Student: The target is the YozE SAM-like domain-containing protein from Amnibacterium, possibly just one domain of it: MATLTFPEWLSEQQDRGDEVAAFAKEVAHLTDFPESGGKAIYDGYFETALPALRTVFERAWEEFAAHPEPSAS

The starting antibody Fv, with each chain numbered sequentially, is: VH: EVKLDETGGGLVQPGRPMKLSCVASGFSFSDRAMNWVRQSPEKGLEWVAQIRSKRRGGETYYSDSVKGRFTISRDDSKSSVYLQMNNLRVEDMGIYYCTGSENNVIYWGQGTSVTVSS VL: DVVMTQTPLSLPVSLGDQASISCRSSQSENDLFADLLKRWYLQKPGQSPKVLIYKASKRASGVPDRFSGSGSGTDFTLKISRVEAEDLGVYFCSQDGLDPLTFGGGTKLEIK

In silico complex, binder last:
């Protein structure tokens, strides 16, 4: 099985009905979002984010890091 | 160093077609959305079209003023983006820039001038 | 569509003055990402726009620290602490959110 990148994993989360799904939908619109990388790359992307956005990002990353596999496999 | 080089502009009569090209270097072209933005004295900076990376679906988007007349395309093997402009109107004249983003910074080419005159 | 409104449209200054330029976006439906998507550009005569500030407040590489960006939500400000001759030109704000790119109408910084 191939390991998903963070944005690939996020694209599979859009139908959940929670704050991670809302975050994933917004990230899909960002044309400069890093395509891959470790947490440090995404920490840098969100370094100026307001606390509410940072909290959602941290939650999404924790879920991704625990289970980065494709949902349809 | 990021570089974007637009070519293909010039003088064209209303109703005629013209194709613009942009060659990029110095960033991960195949992983980035590319845009065309035009500038005129009357309307200032005006977004024209966007093409997403193949990884993000390769989808195209157009401003209402050009939809149906302009087609954006890309060739990742040549690090190039194109704008096919059909049925040009006087209001389409201006300087056309291609733009790309790297590390949340948007880079602009030098621009290519499009003059639409009868 | 998001509308970006810049004020003033023209800003005459003397060299060494402080300058302040405001940008307001229309109602945004996604305030959480608003700051990340705001940029400021300078266009000098005969040149293409060059980025000065991104993420609302981060200076691009090579931009002097007399330039600063601030604000959040729908209201953003660019300040120049001491205007120099090479700072003259037209300043644009932009947003890259749900719409691909939206630009303010520009502010011309010029010697009075």
């Amino acid at each position: 099985m191939a390991t998903l990148t963070f944005p690939e994993w996020l694209s599979e989360q859009q139908d959940r009905g929670d704050e991670v799904a809302a975050f994933a939908k917004e990230v899909a619109h960002l044309t400069d979002f890093p395509e891959s990388g470790g947490k440090a790359i995404y920490d840098g992307y969100f370094e100026t984010a307001l606390p509410a956005l940072r909290t959602v990002f941290e939650r999404a990353w924790e879920e991704f890091a625990a289970h980065p596999e494709p949902s349809a496999s | 160093e990021v570089k974007l080089d637009e070519t293909g502009g010039g003088l064209v009569q209303p109703g005629r077609p013209m194709k613009l090209s942009c060659v990029a270097s110095g960033f991960s072209f195949s992983d980035r959305a590319m845009n065309w933005v035009r500038q005129s004295p009357e309307k200032g900076l005006e977004w024209v079209a966007q093409i997403r990376s193949k990884r993000r679906g390769g989808e195209t988007y157009y401003s209402d003023s050009v939809k149906g007349r302009f087609t954006i395309s890309r060739d990742d093997s040549k690090s190039s983006v194109y704008l096919q402009m059909n049925n040009l109107r006087v209001e389409d004249m201006g300087i056309y820039y291609c733009t790309g983003s790297e590390n949340n910074v948007i880079y602009w080419g030098q621009g290519t001038s499009v003059t639409v005159s009868s | 569509d998001v509308v970006m409104t810049q004020t003033p449209l023209s800003l005459p200054v003397s060299l060494g003055d402080q300058a302040s330029i405001s940008c307001r976006s229309s109602q945004s439906e996604n305030d959480l990402f608003a700051d990340l998507l705001k940029r400021w550009y300078l266009q000098k005569p005969g040149q293409s726009p060059k980025v000065l500030i991104y993420k609302a407040s981060k200076r691009a590489s090579g931009v002097p620290d007399r330039f600063s960006g601030s604000g959040s939500g729908t209201d953003f400000t660019l300040k120049i602490s001491r205007v120099e001759a090479e700072d003259l030109g037209v300043y644009f704000c932009s947003q890259d959110g749900l719409d691909p790119l939206t630009f303010g109408g520009g502010t011309k910084l010029e010697i009075k």

All structures and outcomes here are model predictions, untested by experiment.

What does heavy p.Arg32Tyr do?

Tutor: It is predicted to make no real difference. In CDR-H1, the arginine only grazes target Thr31, while the tyrosine rests against target Asp32. That new contact brings no evident gain, so the starting design remains the running best.

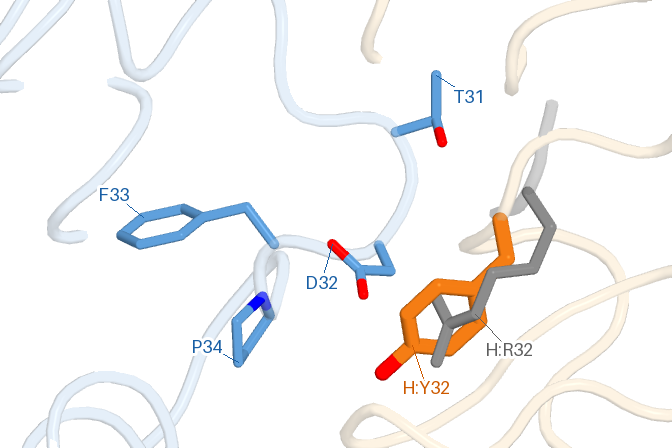
Heavy p.Arg32Tyr near target Thr31 and Asp32, with the old side chain gray, the new one orange and target residues blue. Dashes in these pictures mark polar contacts in a single prediction; the text counts only contacts that most of the models share.

Student: What about light p.Leu36Gly?

Tutor: That is expected to hurt. This CDR-L1 leucine packs against target Phe46, and with glycine the complex has no reliable predicted arrangement. Losing the side chain probably uncovers a hydrophobic patch and may loosen the loop.

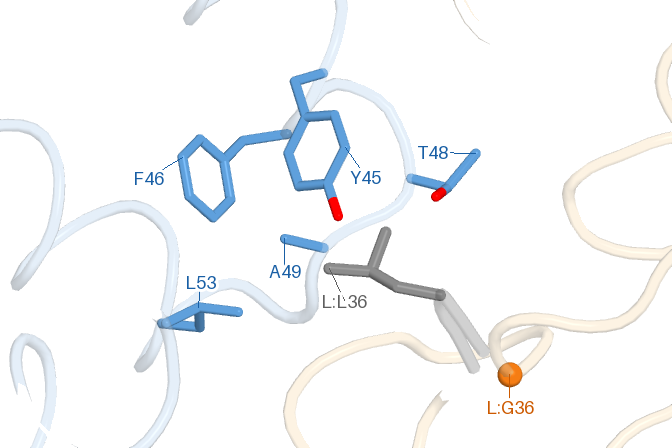
Light p.Leu36Gly with target Tyr45, Phe46 and Leu53.

Student: And light p.Arg39Tyr?

Tutor: The mutation is predicted to destabilize the complex. The arginine, also in CDR-L1, forms a salt bridge with target Asp32, which a neutral tyrosine cannot replace. That may be the cost, but the candidate's placement is too uncertain to tell.

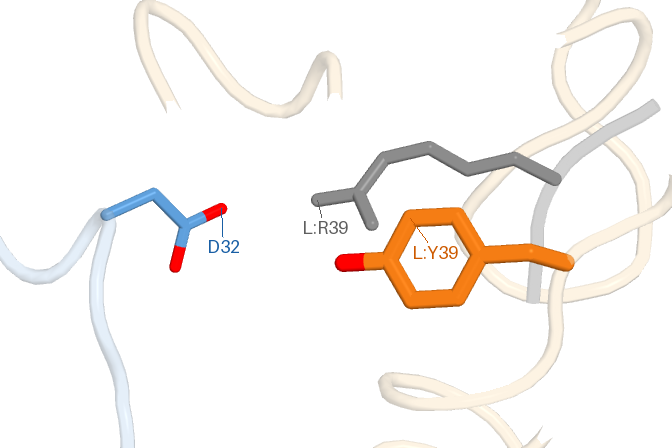
Light p.Arg39Tyr beside target Asp32.

Student: How does light p.Leu98Tyr fare?

Tutor: It is expected neither to help nor to hurt. The CDR-L3 leucine hardly reaches target Glu26, whereas the larger tyrosine packs against it. Meanwhile, heavy Arg56 gains a salt bridge with target Glu35 and loses its hydrogen bond to the backbone of target Ala28. These shifts may cancel, and the leucine stays.

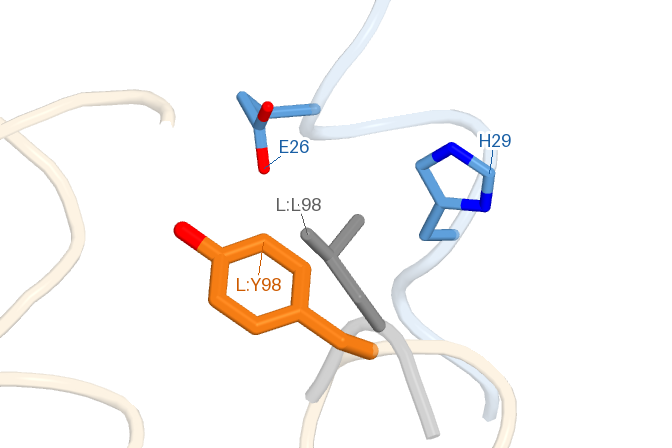
Light p.Leu98Tyr next to target Glu26 and His29.

Student: What happens with heavy p.Arg56Asn?

Tutor: A less stable complex is predicted. From CDR-H2, the arginine hydrogen-bonds to the backbone of target Val27, Ala28 and Leu30, where a helix ends. Exposed carbonyls at a helix end suit a long, positive donor. Asparagine is shorter and neutral, which may be why no clear binding position emerges.

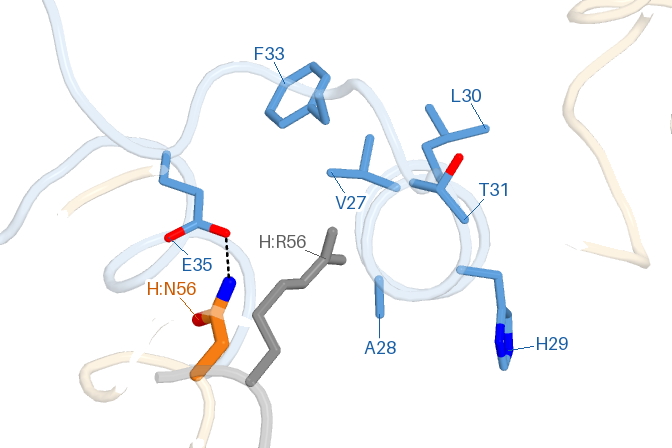
Heavy p.Arg56Asn with target Val27, Ala28 and Leu30.

Student: Suppose we combine heavy p.Ala33Arg, heavy p.Ser101Arg and light p.Phe33Gln?

Tutor: Together they are expected to hurt. Beforehand, heavy Ala33 sits against target Thr31, heavy Ser101 in CDR-H3 brushes target Asp32, and light Phe33 packs among target Phe23, Glu26, Leu30 and Leu53. The candidate cannot be placed with confidence. A polar glutamine seems ill suited to that largely hydrophobic patch, and the arginines could crowd the interface, but their effects can't be separated.

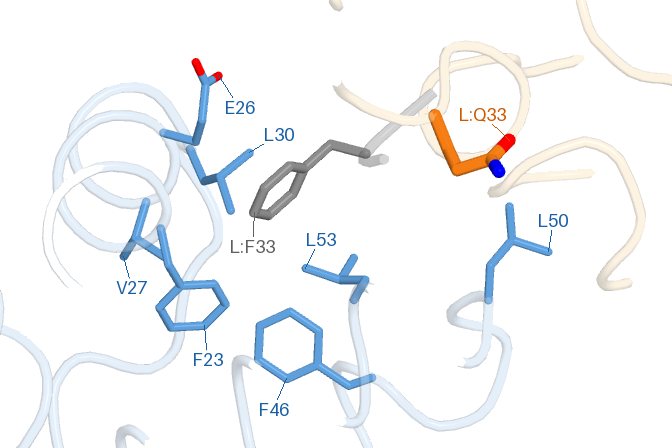
Light p.Phe33Gln, laid onto the earlier design's pose, with target Phe23, Glu26, Leu30 and Leu53.

Student: What of heavy p.Arg55Phe with light p.Asp35Glu and light p.Lys55Tyr?

Tutor: This set is predicted to destabilize the complex. Heavy Arg55 in CDR-H2 makes salt bridges with target Glu8 and Glu35, light Asp35 just skims target Leu50, and light Lys55 in CDR-L2 hydrogen-bonds to the backbone of target Gly44 and Tyr45. The new contacts are uncertain. Removing positive charges opposite an acidic target could be costly, though no single mutation can be blamed.

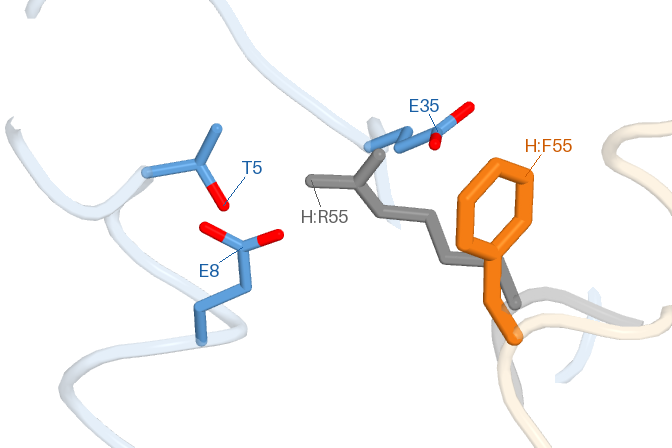
Heavy p.Arg55Phe, laid onto the earlier design's pose, with target Glu8 and Glu35.

Student: And light p.Leu36Pro?

Tutor: Like glycine, proline is expected to hurt, and it leaves the docking unresolved. Neither has leucine's reach toward target Phe46, and both alter the backbone's preferred shapes, so packing or loop shape could be responsible. The starting design is still the running best.

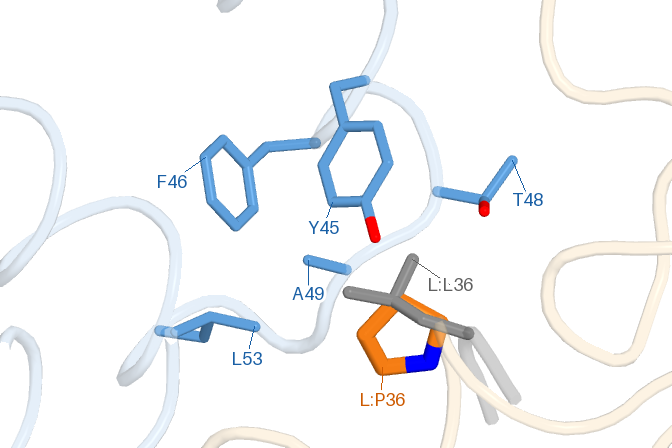
Light p.Leu36Pro with target Tyr45, Phe46 and Leu53.

Student: How about heavy p.Asp31Glu, heavy p.Arg55Ser and light p.Asn30Met?

Tutor: The combination is predicted to stabilize the complex and becomes the running best. Light Asn30 has no steady contact, but methionine's flexible, nonpolar side chain lies against target Glu26, His29 and Leu30. Heavy Ser55 trades the arginine's salt bridges for a hydrogen bond to target Glu35. Heavy Glu31, like the aspartate, presses against that same glutamate despite their like charges.

Around target Asp32, heavy Arg32 gains packing, heavy Ser101 packs and hydrogen-bonds, and light Arg39 loses its salt bridge. The methionine's added packing is a plausible contributor, but the credit belongs to the set.

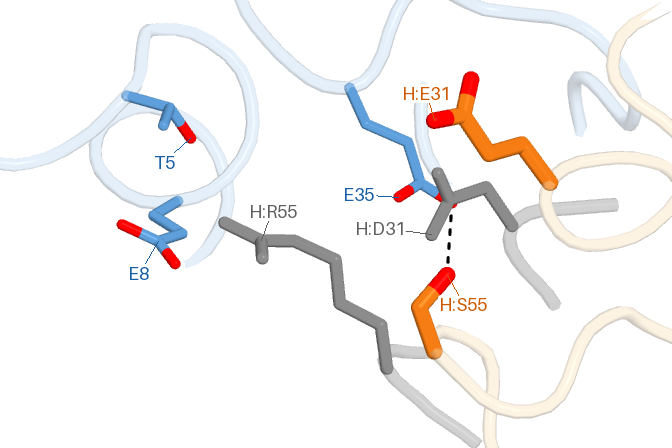
Heavy p.Arg55Ser and p.Asp31Glu near target Glu8 and Glu35.

Student: Building on that, what does light p.Asp99Tyr do?

Tutor: It is expected to hurt badly. This CDR-L3 aspartate has no lasting contact with the target, yet with tyrosine there is no dependable model of the complex. The contacts don't explain the loss.

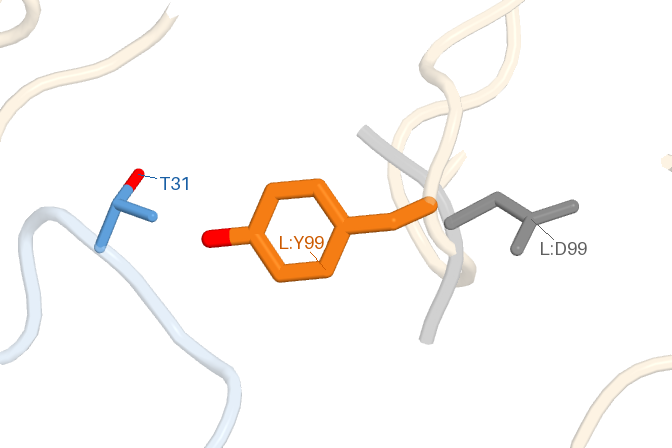
Light p.Asp99Tyr, laid onto the earlier design's pose, near target Thr31.

Student: And heavy p.Ala33Thr?

Tutor: The prediction is that it destabilizes the complex. Alanine fits against target Thr31, while the bulkier threonine scarcely meets it. Heavy Glu31 also loses its packing on target Glu35, and heavy Arg32 and Ser101 lose their packing and hydrogen bond, respectively, with target Asp32. The spot seems to favor a small side chain, consistent with the earlier candidate containing arginine there.

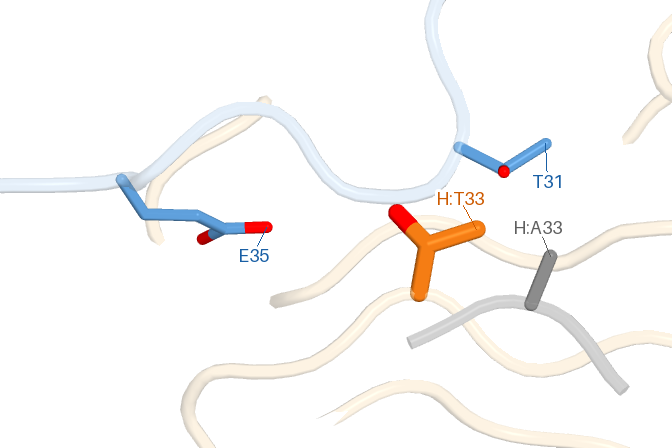
Heavy p.Ala33Thr with target Thr31 and Glu35.

Student: What if heavy p.Asn104Ser comes with light p.Leu98Pro and light p.Asp99Tyr?

Tutor: That candidate is expected to hurt. In the running best, heavy Asn104 in CDR-H3 hydrogen-bonds through its backbone to target Asp32, and both packs against and hydrogen-bonds to target Tyr45. Serine bonds to the aspartate but loses the tyrosine. Light Leu98 now packs on target His29; proline largely withdraws, and light Tyr99 takes over that contact.

Light Arg39 regains its salt bridge and light Lys55 packs on target Tyr45, but heavy Glu31, Arg32 and Ser55 lose contacts. The predicted setback is smaller than with light p.Asp99Tyr alone, so that mutation's effect may depend on its neighbors.

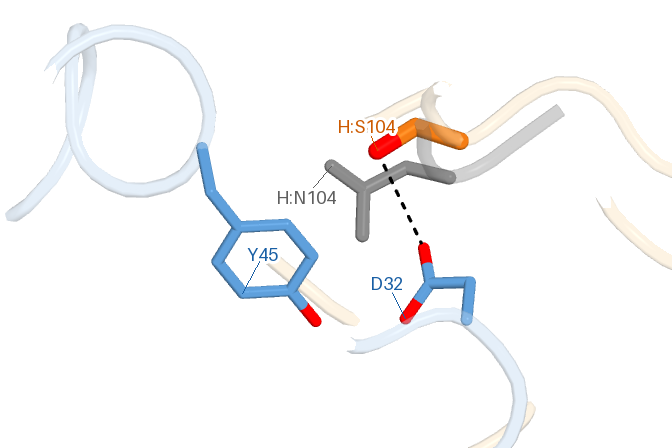
Heavy p.Asn104Ser with target Asp32 and Tyr45, the old binder laid onto the new pose.

Student: How do heavy p.Glu31Pro, heavy p.Glu102Thr and light p.Leu36Ile fare?

Tutor: They are predicted to destabilize the complex severely. In the running best, heavy Glu31 lies against target Glu35, heavy Glu102 grazes target Asp32, and light Leu36 packs on target Phe46 and Leu53. No trustworthy arrangement emerges afterward. Proline could distort CDR-H1, or isoleucine's different branching could spoil the fit, outweighing any relief from removing like charges.

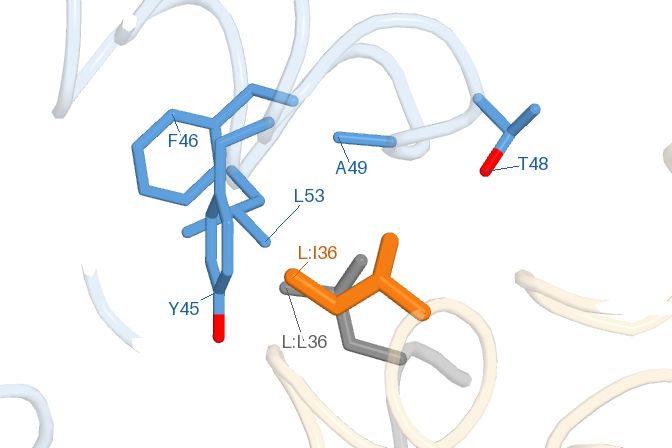
Light p.Leu36Ile with target Phe46 and Leu53.

Student: What about p.Asp31Pro, p.Leu32Glu and p.Leu36Arg, all in the light chain?

Tutor: This set is expected to hurt greatly, and its binding position is unclear. Within CDR-L1, Asp31 only brushes target Glu26. Leu32 packs on target Phe23, Glu26 and Leu53, with a backbone hydrogen bond to the glutamate, and Leu36 covers target Phe46 and Leu53. Putting charges into this mostly nonpolar patch is a likely problem.

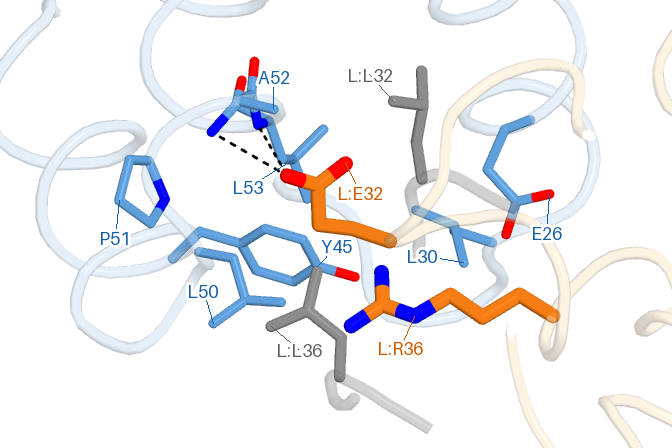
Light p.Leu32Glu and p.Leu36Arg with target Glu26, Leu30, Tyr45 and Leu53.

Student: And light p.Asp31Pro by itself?

Tutor: It is predicted to stabilize the complex greatly and becomes the running best. Proline touches target Glu26 as lightly as aspartate does, but light Phe33, Leu36 and Lys55 all gain packing on target Tyr45. Heavy Glu31 and Arg32 lose their packing, and heavy Arg56 loses its hydrogen bond to the backbone of target Ala28.

Proline may hold CDR-L1 in a favorable shape, and it removes a negative charge near the glutamate. This also points to the leucine replacements, one or both, as the trouble in the previous candidate.

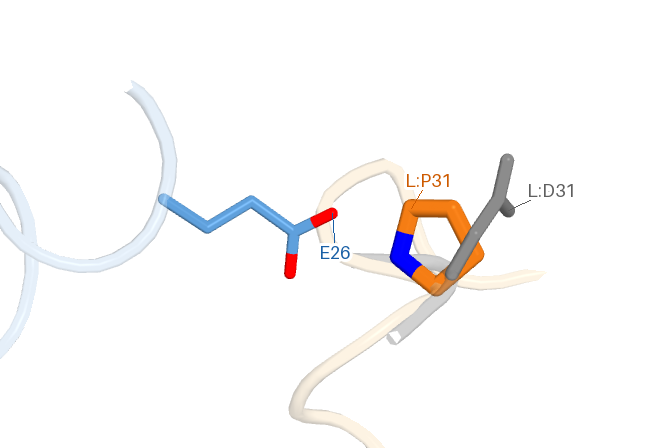
Light p.Asp31Pro beside target Glu26.

Student: Which design is best overall?

Tutor: This last one, which carries heavy p.Asp31Glu and p.Arg55Ser with light p.Asn30Met and p.Asp31Pro. It is predicted to form a far more stable complex than the starting design, with a confidently modelled interface: VH: EVKLDETGGGLVQPGRPMKLSCVASGFSFSERAMNWVRQSPEKGLEWVAQIRSKSRGGETYYSDSVKGRFTISRDDSKSSVYLQMNNLRVEDMGIYYCTGSENNVIYWGQGTSVTVSS VL: DVVMTQTPLSLPVSLGDQASISCRSSQSEMPLFADLLKRWYLQKPGQSPKVLIYKASKRASGVPDRFSGSGSGTDFTLKISRVEAEDLGVYFCSQDGLDPLTFGGGTKLEIK

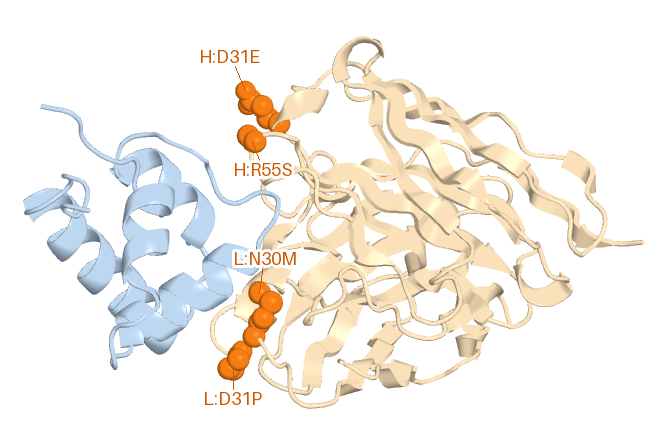
The final complex, with the target pale blue, the binder pale orange and side chains that differ from the start as orange spheres.

Student: So what does this target want from a binder?

Tutor: The predictions favor a hydrophobic CDR-L1, with light Met30, Leu32, Phe33, Leu36 and Leu37 covering the surface around target Phe23, Glu26, Leu30, Tyr45, Phe46 and Leu53, and proline at light 31.

Around that patch, they favor polar partners. Light Lys55 and Lys58 pair with target Glu47, heavy Ser101 and the backbone of heavy Asn103 and Asn104 bond to target Asp32, and heavy Arg52 bonds to the backbone of target Ala28. Serine suffices at heavy 55 opposite target Glu35, and heavy 33 is best kept small against target Thr31.

They argue against charges, glycine or proline in place of the CDR-L1 leucines examined here. They also discourage asparagine at heavy 56 and tyrosine at light 39 or 99, even though the original residues make no steady target contact in the final model.